The target is a thioesterase superfamily protein from candidate division Hyd24-12 bacterium ADurb.Bin004.

Target sequence: MDFDRSDDYCFVCGMSNPSGLRLRPEASDGSCSFEWIPTRELQGWPGITHGGVVTALLDEAMAYASMSIGGRYATAQIAVSFHRPVRTGVPALVRAKVEESRGRRVKTSGEILQGGEVLASGSAVFIRTGG

Starting minibinder: SSELTVDRDGNARYVATYGDRVVRATARRRERNGRRYLTATATTTDRRSGRLLAEGTMIERYDGTESVSVRSIGVPPAPIYYAFLRVMTAARDS

Modelled complex:
Amino acid sequence: MDFDRSDDYCFVCGMSNPSGLRLRPEASDGSCSFEWIPTRELQGWPGITHGGVVTALLDEAMAYASMSIGGRYATAQIAVSFHRPVRTGVPALVRAKVEESRGRRVKTSGEILQGGEVLASGSAVFIRTGG
Amino acid sequence: SSELTVDRDGNARYVATYGDRVVRATARRRERNGRRYLTATATTTDRRSGRLLAEGTMIERYDGTESVSVRSIGVPPAPIYYAFLRVMTAARDS
């Protein structure tokens, strides 16, 4: 394994796997939630978490929600809307749920909240690949 | 390996190779009704065949609102999220 942590490939692997961010998602019965404190290393504007990071977290939360109803899944489509800035240094609640499951397709929704306010919301379609 | 460049107009371009996949993204400064905003597009392609495996768009408006949309066919979309981070940051700062 290449030790060079500046390799974009290794960084991307960490971004696509919330366990690399030391997160502990709680997922069951088609729902997922966890808390996370955004750090300044992941900000876009000063004090504000970059939209790409927010998208990655929502993707992962919705994937965990999908896996909690059984199987393994790949993201086919994701869309995220950012309503207000996700602030660094403030605990954020990330949650997701399965909205519909038909055949191999699972539709999900997700939200990121700080202080009880929804700051970003997303939806995704997953395709079952195994399990 | 990866490369990030910014041209004189503030447009950013990112290219990265991840094994058998290539991720390309561009971000551009835009203006509408006197208000500036940023747009980005990105793709993941198979390195050998050039087949499109994922694509996405991102918009960051002057009021700070954003939207992201990504579609993927059998590959993780996360490299596109990172590419958006790289090009949008570079375009914003230039």

All structures and binding effects here are a prediction model's estimates, and none was measured.

## Mutant 1

The binder substitution p.Glu66Ala changed a strand residue that lay against target Phe82 and shared a backbone hydrogen bond with it. Predicted binding was stronger, and this became the current lead. Alanine kept both interactions, perhaps while sparing the cost of holding a charge beside an aromatic ring.

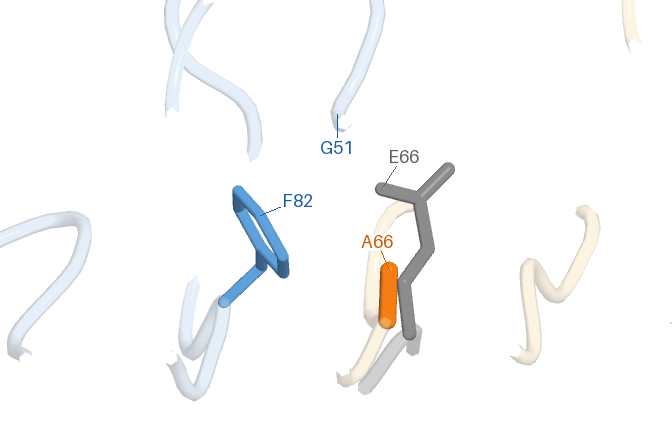
Binder p.Glu66Ala near target Gly51 and Phe82, with the old side chain gray, the new one orange and target residues blue. Throughout, dashed lines are the polar contacts of just the one model drawn; a bond that most other predictions lack is treated as absent in the text.

## Mutant 2

p.Tyr81Ser replaced a helix residue that touched target Thr55, Ala56, Asp59 and Ile78 and hydrogen-bonded to Asp59. The calculation strongly disfavored it. Serine reached only Thr55 and the binder shifted, suggesting that the tyrosine's bulk and long-reaching hydroxyl anchored the helix.

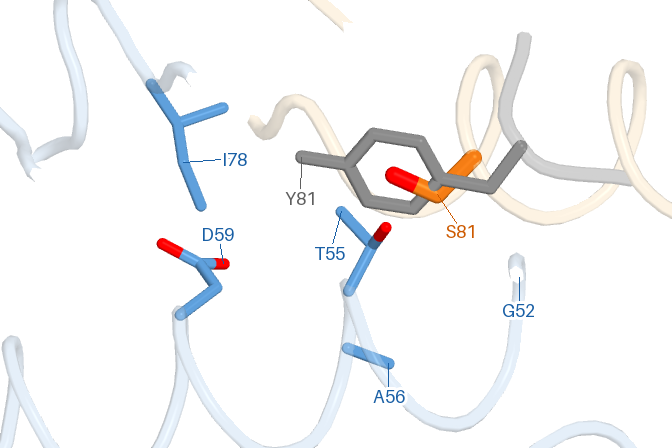
Binder p.Tyr81Ser among target Gly52, Thr55, Ala56, Asp59 and Ile78.

## Mutant 3

p.Ala66Glu, beside target Phe82, accompanied p.Leu85Arg, a helix position against target His50. The pair was predicted to be highly damaging. Both contacts persisted, but the first substitution undid the earlier gain, and the second may have added a poorly solvated charge.

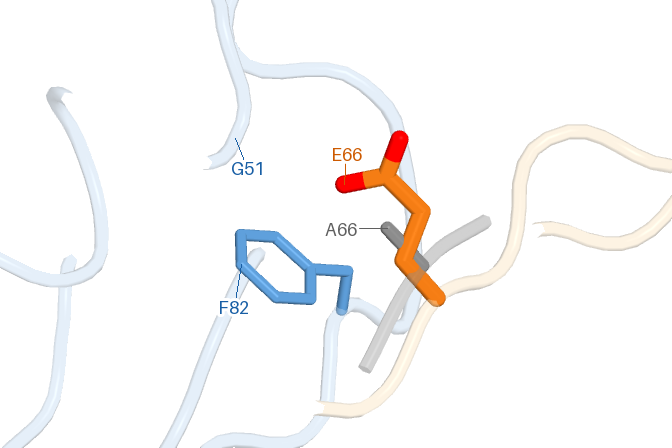
Binder p.Ala66Glu near target Gly51 and Phe82.

## Mutant 4

p.Arg71Trp and p.Pro79Thr altered a strand residue touching target Gln77 and a helix residue touching target Tyr9. Predicted binding was weaker. Tryptophan only grazed target Ala76 and Gln77, and threonine found no lasting partner, so either loss could have been responsible.

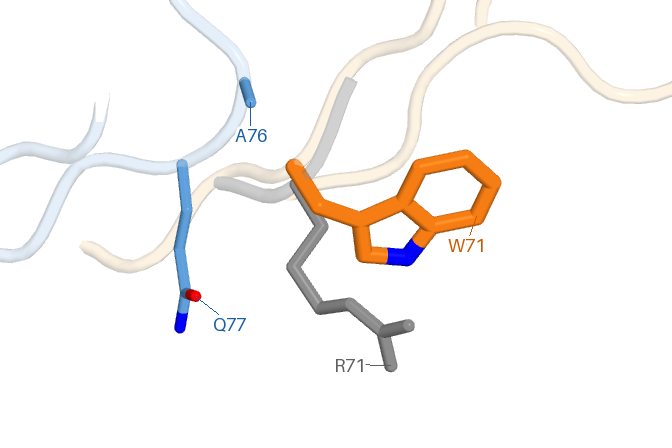
Binder p.Arg71Trp near target Ala76 and Gln77.

## Mutant 5

p.Ala66Arg, at target Phe82, was paired with p.Ser69Arg, where the strand's serine had brushed target Ile78 and Ala79. This was predicted to be severely deleterious. Binder Arg66 kept the existing interactions and Arg69 rested on target Ala79, so the contacts did not explain the drop.

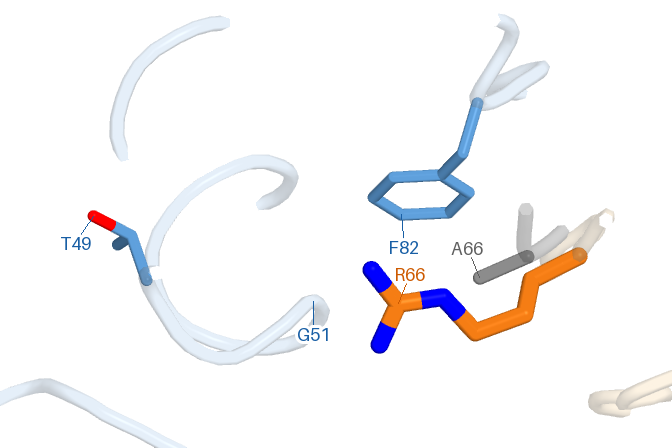
Binder p.Ala66Arg near target Thr49, Gly51 and Phe82.

## Mutant 6

p.Ser69Glu revisited that lightly engaged serine, while p.Pro77Leu replaced a helix proline against target Thr75. The calculation favored the pair, making it the current lead. Glutamate met target Ala79 and leucine retained Thr75. Binder Ser72 and Leu85 gained packing with target Ala76 and Phe11, respectively, although binder Tyr81 lost target Ile78. Larger side chains may have improved the fit, but neither was tested alone.

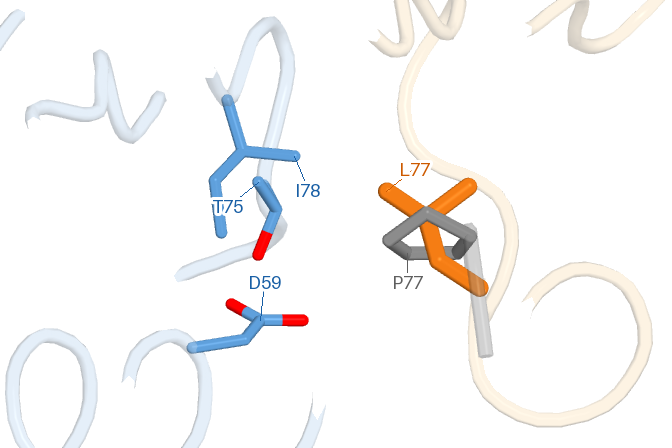
Binder p.Pro77Leu near target Asp59, Thr75 and Ile78.

## Mutant 7

p.Ala66Leu and p.Tyr82His changed the strand residue at target Phe82 and a helix residue at target Phe11. They were predicted to be deleterious. Both kept their partners, while binder Ser72 lost its packing with target Ala76. Leucine's bulk or histidine's smaller, more polar ring may have fitted less well.

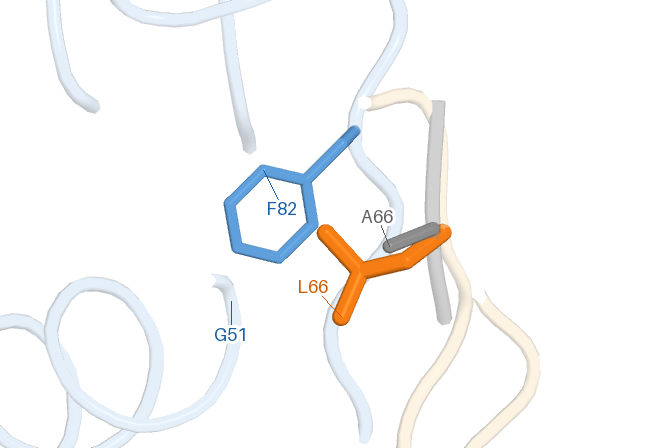
Binder p.Ala66Leu near target Gly51 and Phe82.

## Mutant 8

p.Val68Thr came with p.Arg71His. The valine had touched target Thr55 and paired with the Val80 backbone, while the arginine had skimmed target Ala76 and Gln77. The predicted effect was neutral, and the lead stood. Threonine, shaped like valine, kept its contacts and added a hydrogen bond to Thr55, and histidine leaned on Gln77. Packing lost at binder Met58 and Ser72 may have offset these gains.

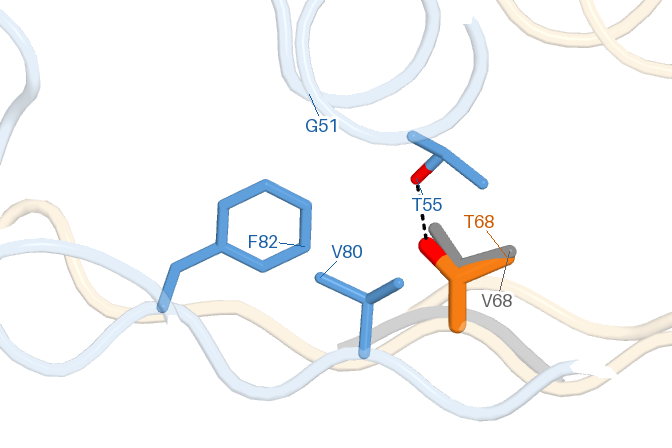
Binder p.Val68Thr among target Gly51, Thr55, Val80 and Phe82.

## Mutant 9

p.Ala66Leu, at target Phe82, returned with p.Ser67Leu, whose serine had faint contact with target Val80 and Phe82. Predicted binding weakened. Binder Leu66 also reached target Gly51, but Leu67 hardly engaged, and the binder moved, losing contacts from its Leu38 and Met58 while gaining others. Crowding at position 66 was a possible cause.

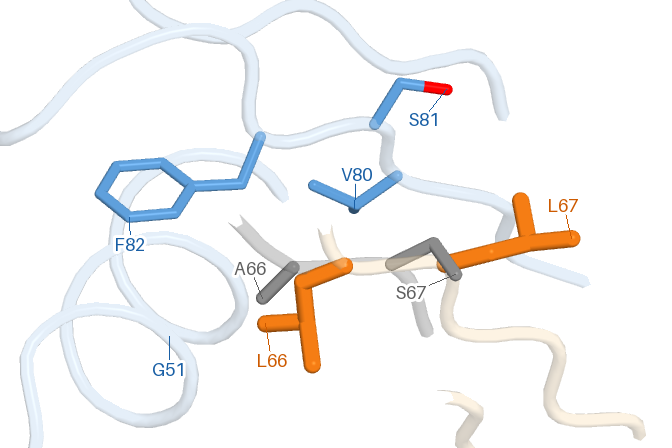
Binder p.Ala66Leu and p.Ser67Leu near target Gly51, Val80, Ser81 and Phe82.

## Mutant 10

p.Leu85Phe enlarged a helix residue touching target Phe11 and His50. It was predicted to be tolerated, without gain, and was not kept. The ring held His50 but lost Phe11, so its extra surface apparently went unused.

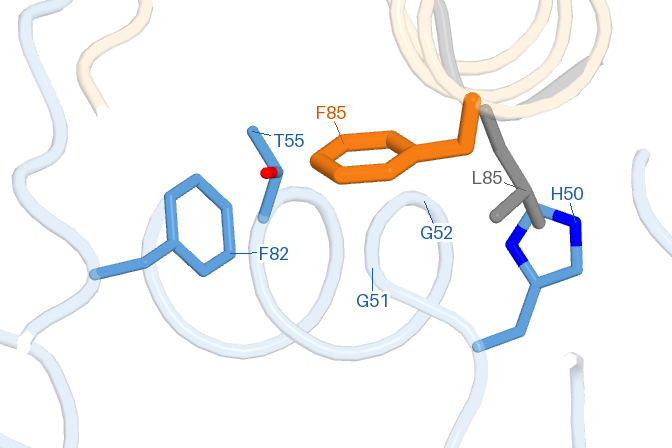
Binder p.Leu85Phe near target His50, Gly51, Gly52, Thr55 and Phe82, with the old binder overlaid on the new arrangement.

## Mutant 11

p.Glu69Pro replaced the strand residue resting on target Ala79. The calculation heavily disfavored it and could not place the binder reliably. Proline lacks an amide hydrogen and restricts the backbone, so it probably distorted the strand that paired with the target.

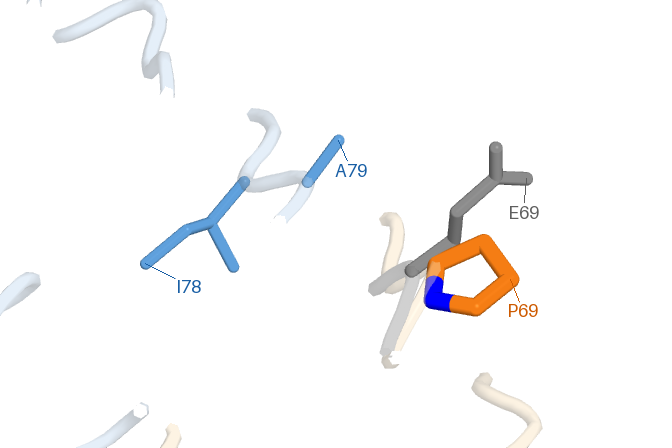
Binder p.Glu69Pro near target Ile78 and Ala79, with the mutant overlaid on the earlier design's arrangement.

## Mutant 12

p.Ser67Phe, where serine had grazed target Val80 and Phe82, joined p.Leu85Phe, where leucine had met target Phe11 and His50. The combination was predicted to be advantageous and became the current lead. Binder Phe67 covered target Ala79, Val80 and Ser81, and binder Phe85 now sat against target His50, Gly51, Gly52 and Phe82. Since p.Leu85Phe alone had been neutral, the gain appeared to need Phe67, whose broad ring may have helped seat both strand and helix.

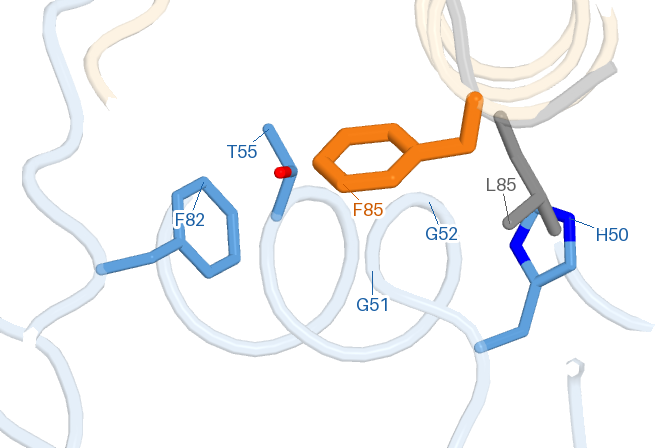
Binder p.Leu85Phe near target His50, Gly51, Gly52, Thr55 and Phe82, with the old binder superimposed on the new arrangement.

## Mutant 13

p.Met58His, in a neighboring strand, and p.Thr89Arg, in the helix, changed residues with no persistent target contact in the current lead. Predicted binding was much weaker, and the binder's placement was uncertain. Histidine may have disturbed the binder's own packing, but the substitutions were not separated.

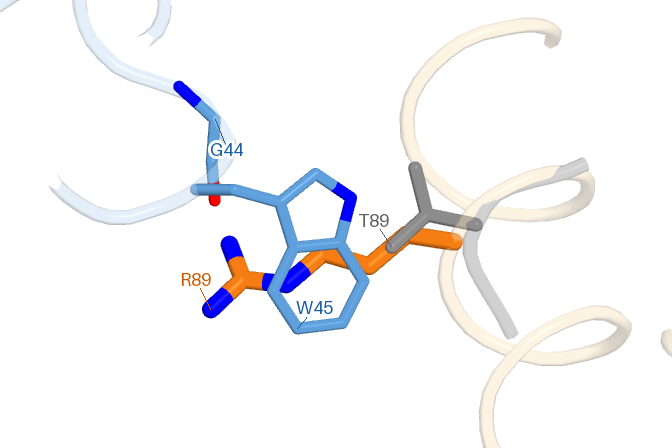
Binder p.Thr89Arg near target Gly44 and Trp45, with the mutant overlaid on the earlier design's arrangement.

## Mutant 14

p.Gly64Asp and p.Asp93Lys altered a strand glycine just reaching target Phe82 and a helix aspartate against target Trp45. The pair was predicted to be neutral and was set aside. Binder Asp64 made no stable contact, while Lys93 still touched Trp45, suggesting that this contact did not depend on the sign of the charge.

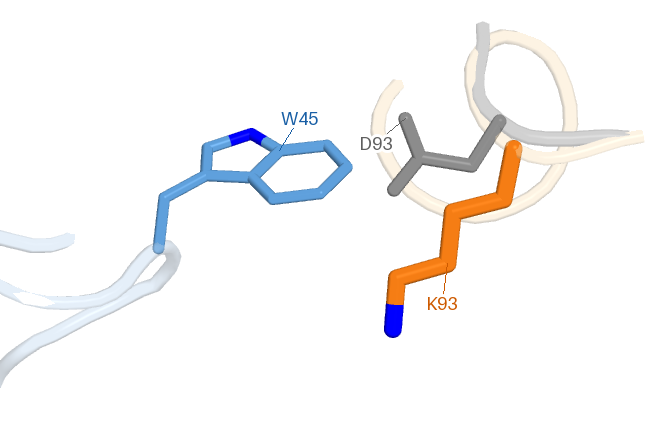
Binder p.Asp93Lys beside target Trp45.

## Mutant 15

p.Tyr82Phe was combined with p.Thr89Arg. The tyrosine had touched target Asp8, Phe11, Val12 and Met15, hydrogen-bonding to Asp8, while the threonine had no regular partner. Predicted binding was stronger, giving a new current lead. Binder Phe82, lacking the hydroxyl, lay instead against target His50, Gly52 and Val53. Binder Arg89 rested on target Trp45 and hydrogen-bonded to the Gly44 backbone, as suits a long, cationic donor. Either could have helped, and this result cast suspicion on His58 in mutant 13.

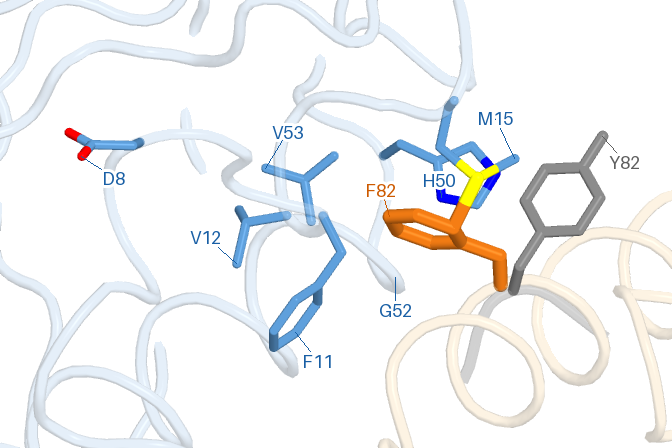
Binder p.Tyr82Phe with target Asp8, Phe11, Val12, Met15, His50, Gly52 and Val53.

## Mutant 16

p.Ser72Ile changed a strand residue whose backbone hydrogen-bonded to target Ala76. It was predicted to be damaging. Isoleucine kept that bond and touched target Thr75, Ala76 and Gln77, but binder Arg71 lost Gln77. The branched side chain may have crowded this end of the strand.

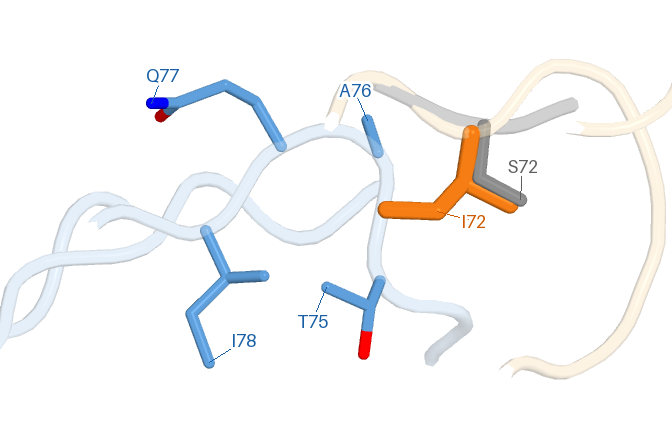
Binder p.Ser72Ile near target Thr75, Ala76, Gln77 and Ile78.

## Mutant 17

p.Glu69Gln removed the charge from a residue that touched target Ala79 and hydrogen-bonded to target Gln77. Predicted binding was essentially unchanged, so glutamate stayed. Glutamine kept Ala79 without the hydrogen bond, implying that neither bond nor charge was essential.

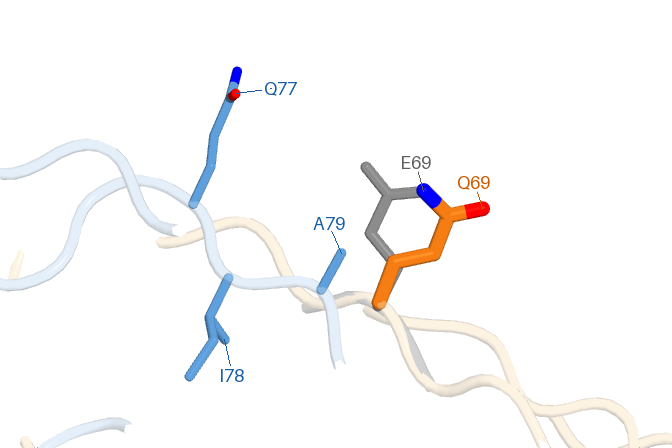
Binder p.Glu69Gln near target Gln77, Ile78 and Ala79.

## Mutant 18

p.Ala66Leu, at target Phe82, accompanied p.Arg89Asn, where arginine had engaged target Gly44 and Trp45. The calculation strongly disfavored the pair. Leucine kept the existing interactions, and the shorter asparagine retained Trp45 but lost the Gly44 hydrogen bond. Both may have contributed, and a new salt bridge from binder Arg86 to target Asp8 did not compensate.

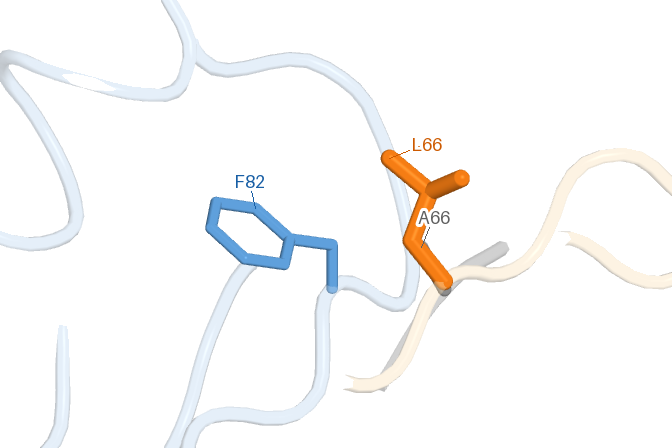
Binder p.Ala66Leu beside target Phe82.

## The final design

Mutant 15 was the best overall, with a confidently modelled interface and much stronger predicted binding than the start. It carried p.Glu66Ala, p.Ser67Phe, p.Ser69Glu, p.Pro77Leu, p.Tyr82Phe, p.Leu85Phe and p.Thr89Arg.

Final sequence: SSELTVDRDGNARYVATYGDRVVRATARRRERNGRRYLTATATTTDRRSGRLLAEGTMIERYDGTAFVEVRSIGVPLAPIYFAFFRVMRAARDS

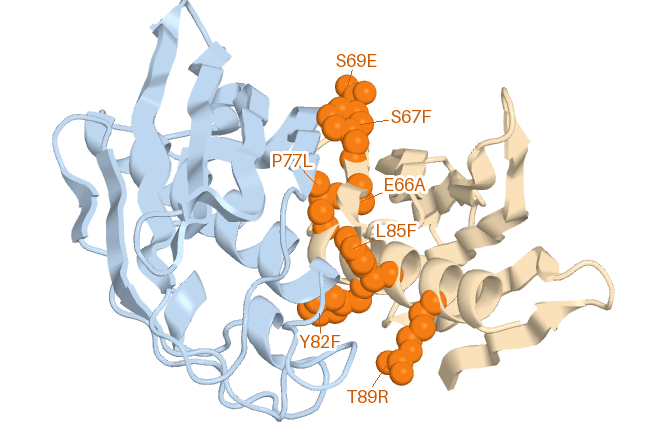
The final complex, with the target pale blue, the binder pale orange and side chains that differ from the start as orange spheres.

## What the target wants

The predictions favored a regular strand, with the backbones of binder residues 66, 68, 70 and 72 paired to target Phe82, Val80, Ile78 and Ala76. Along it they preferred small side chains at 66 and 72, phenylalanine at 67, and glutamate or glutamine at 69.

On the binder helix, they favored Tyr81 reaching target Thr55, Ala56, Asp59 and Ile78. The best design also placed Leu77 on target Thr75, aromatic rings at 82 and 85 around target His50 and Gly52, and Arg89 at target Gly44 and Trp45, though these gains all came in pairs of substitutions.

The calculation disfavored proline at binder position 69, serine at 81 and isoleucine at 72. Every mutant that enlarged Ala66 also had weaker predicted binding, although each carried a second substitution, as did those with arginine at 69 or 85 and histidine at 58 or 82.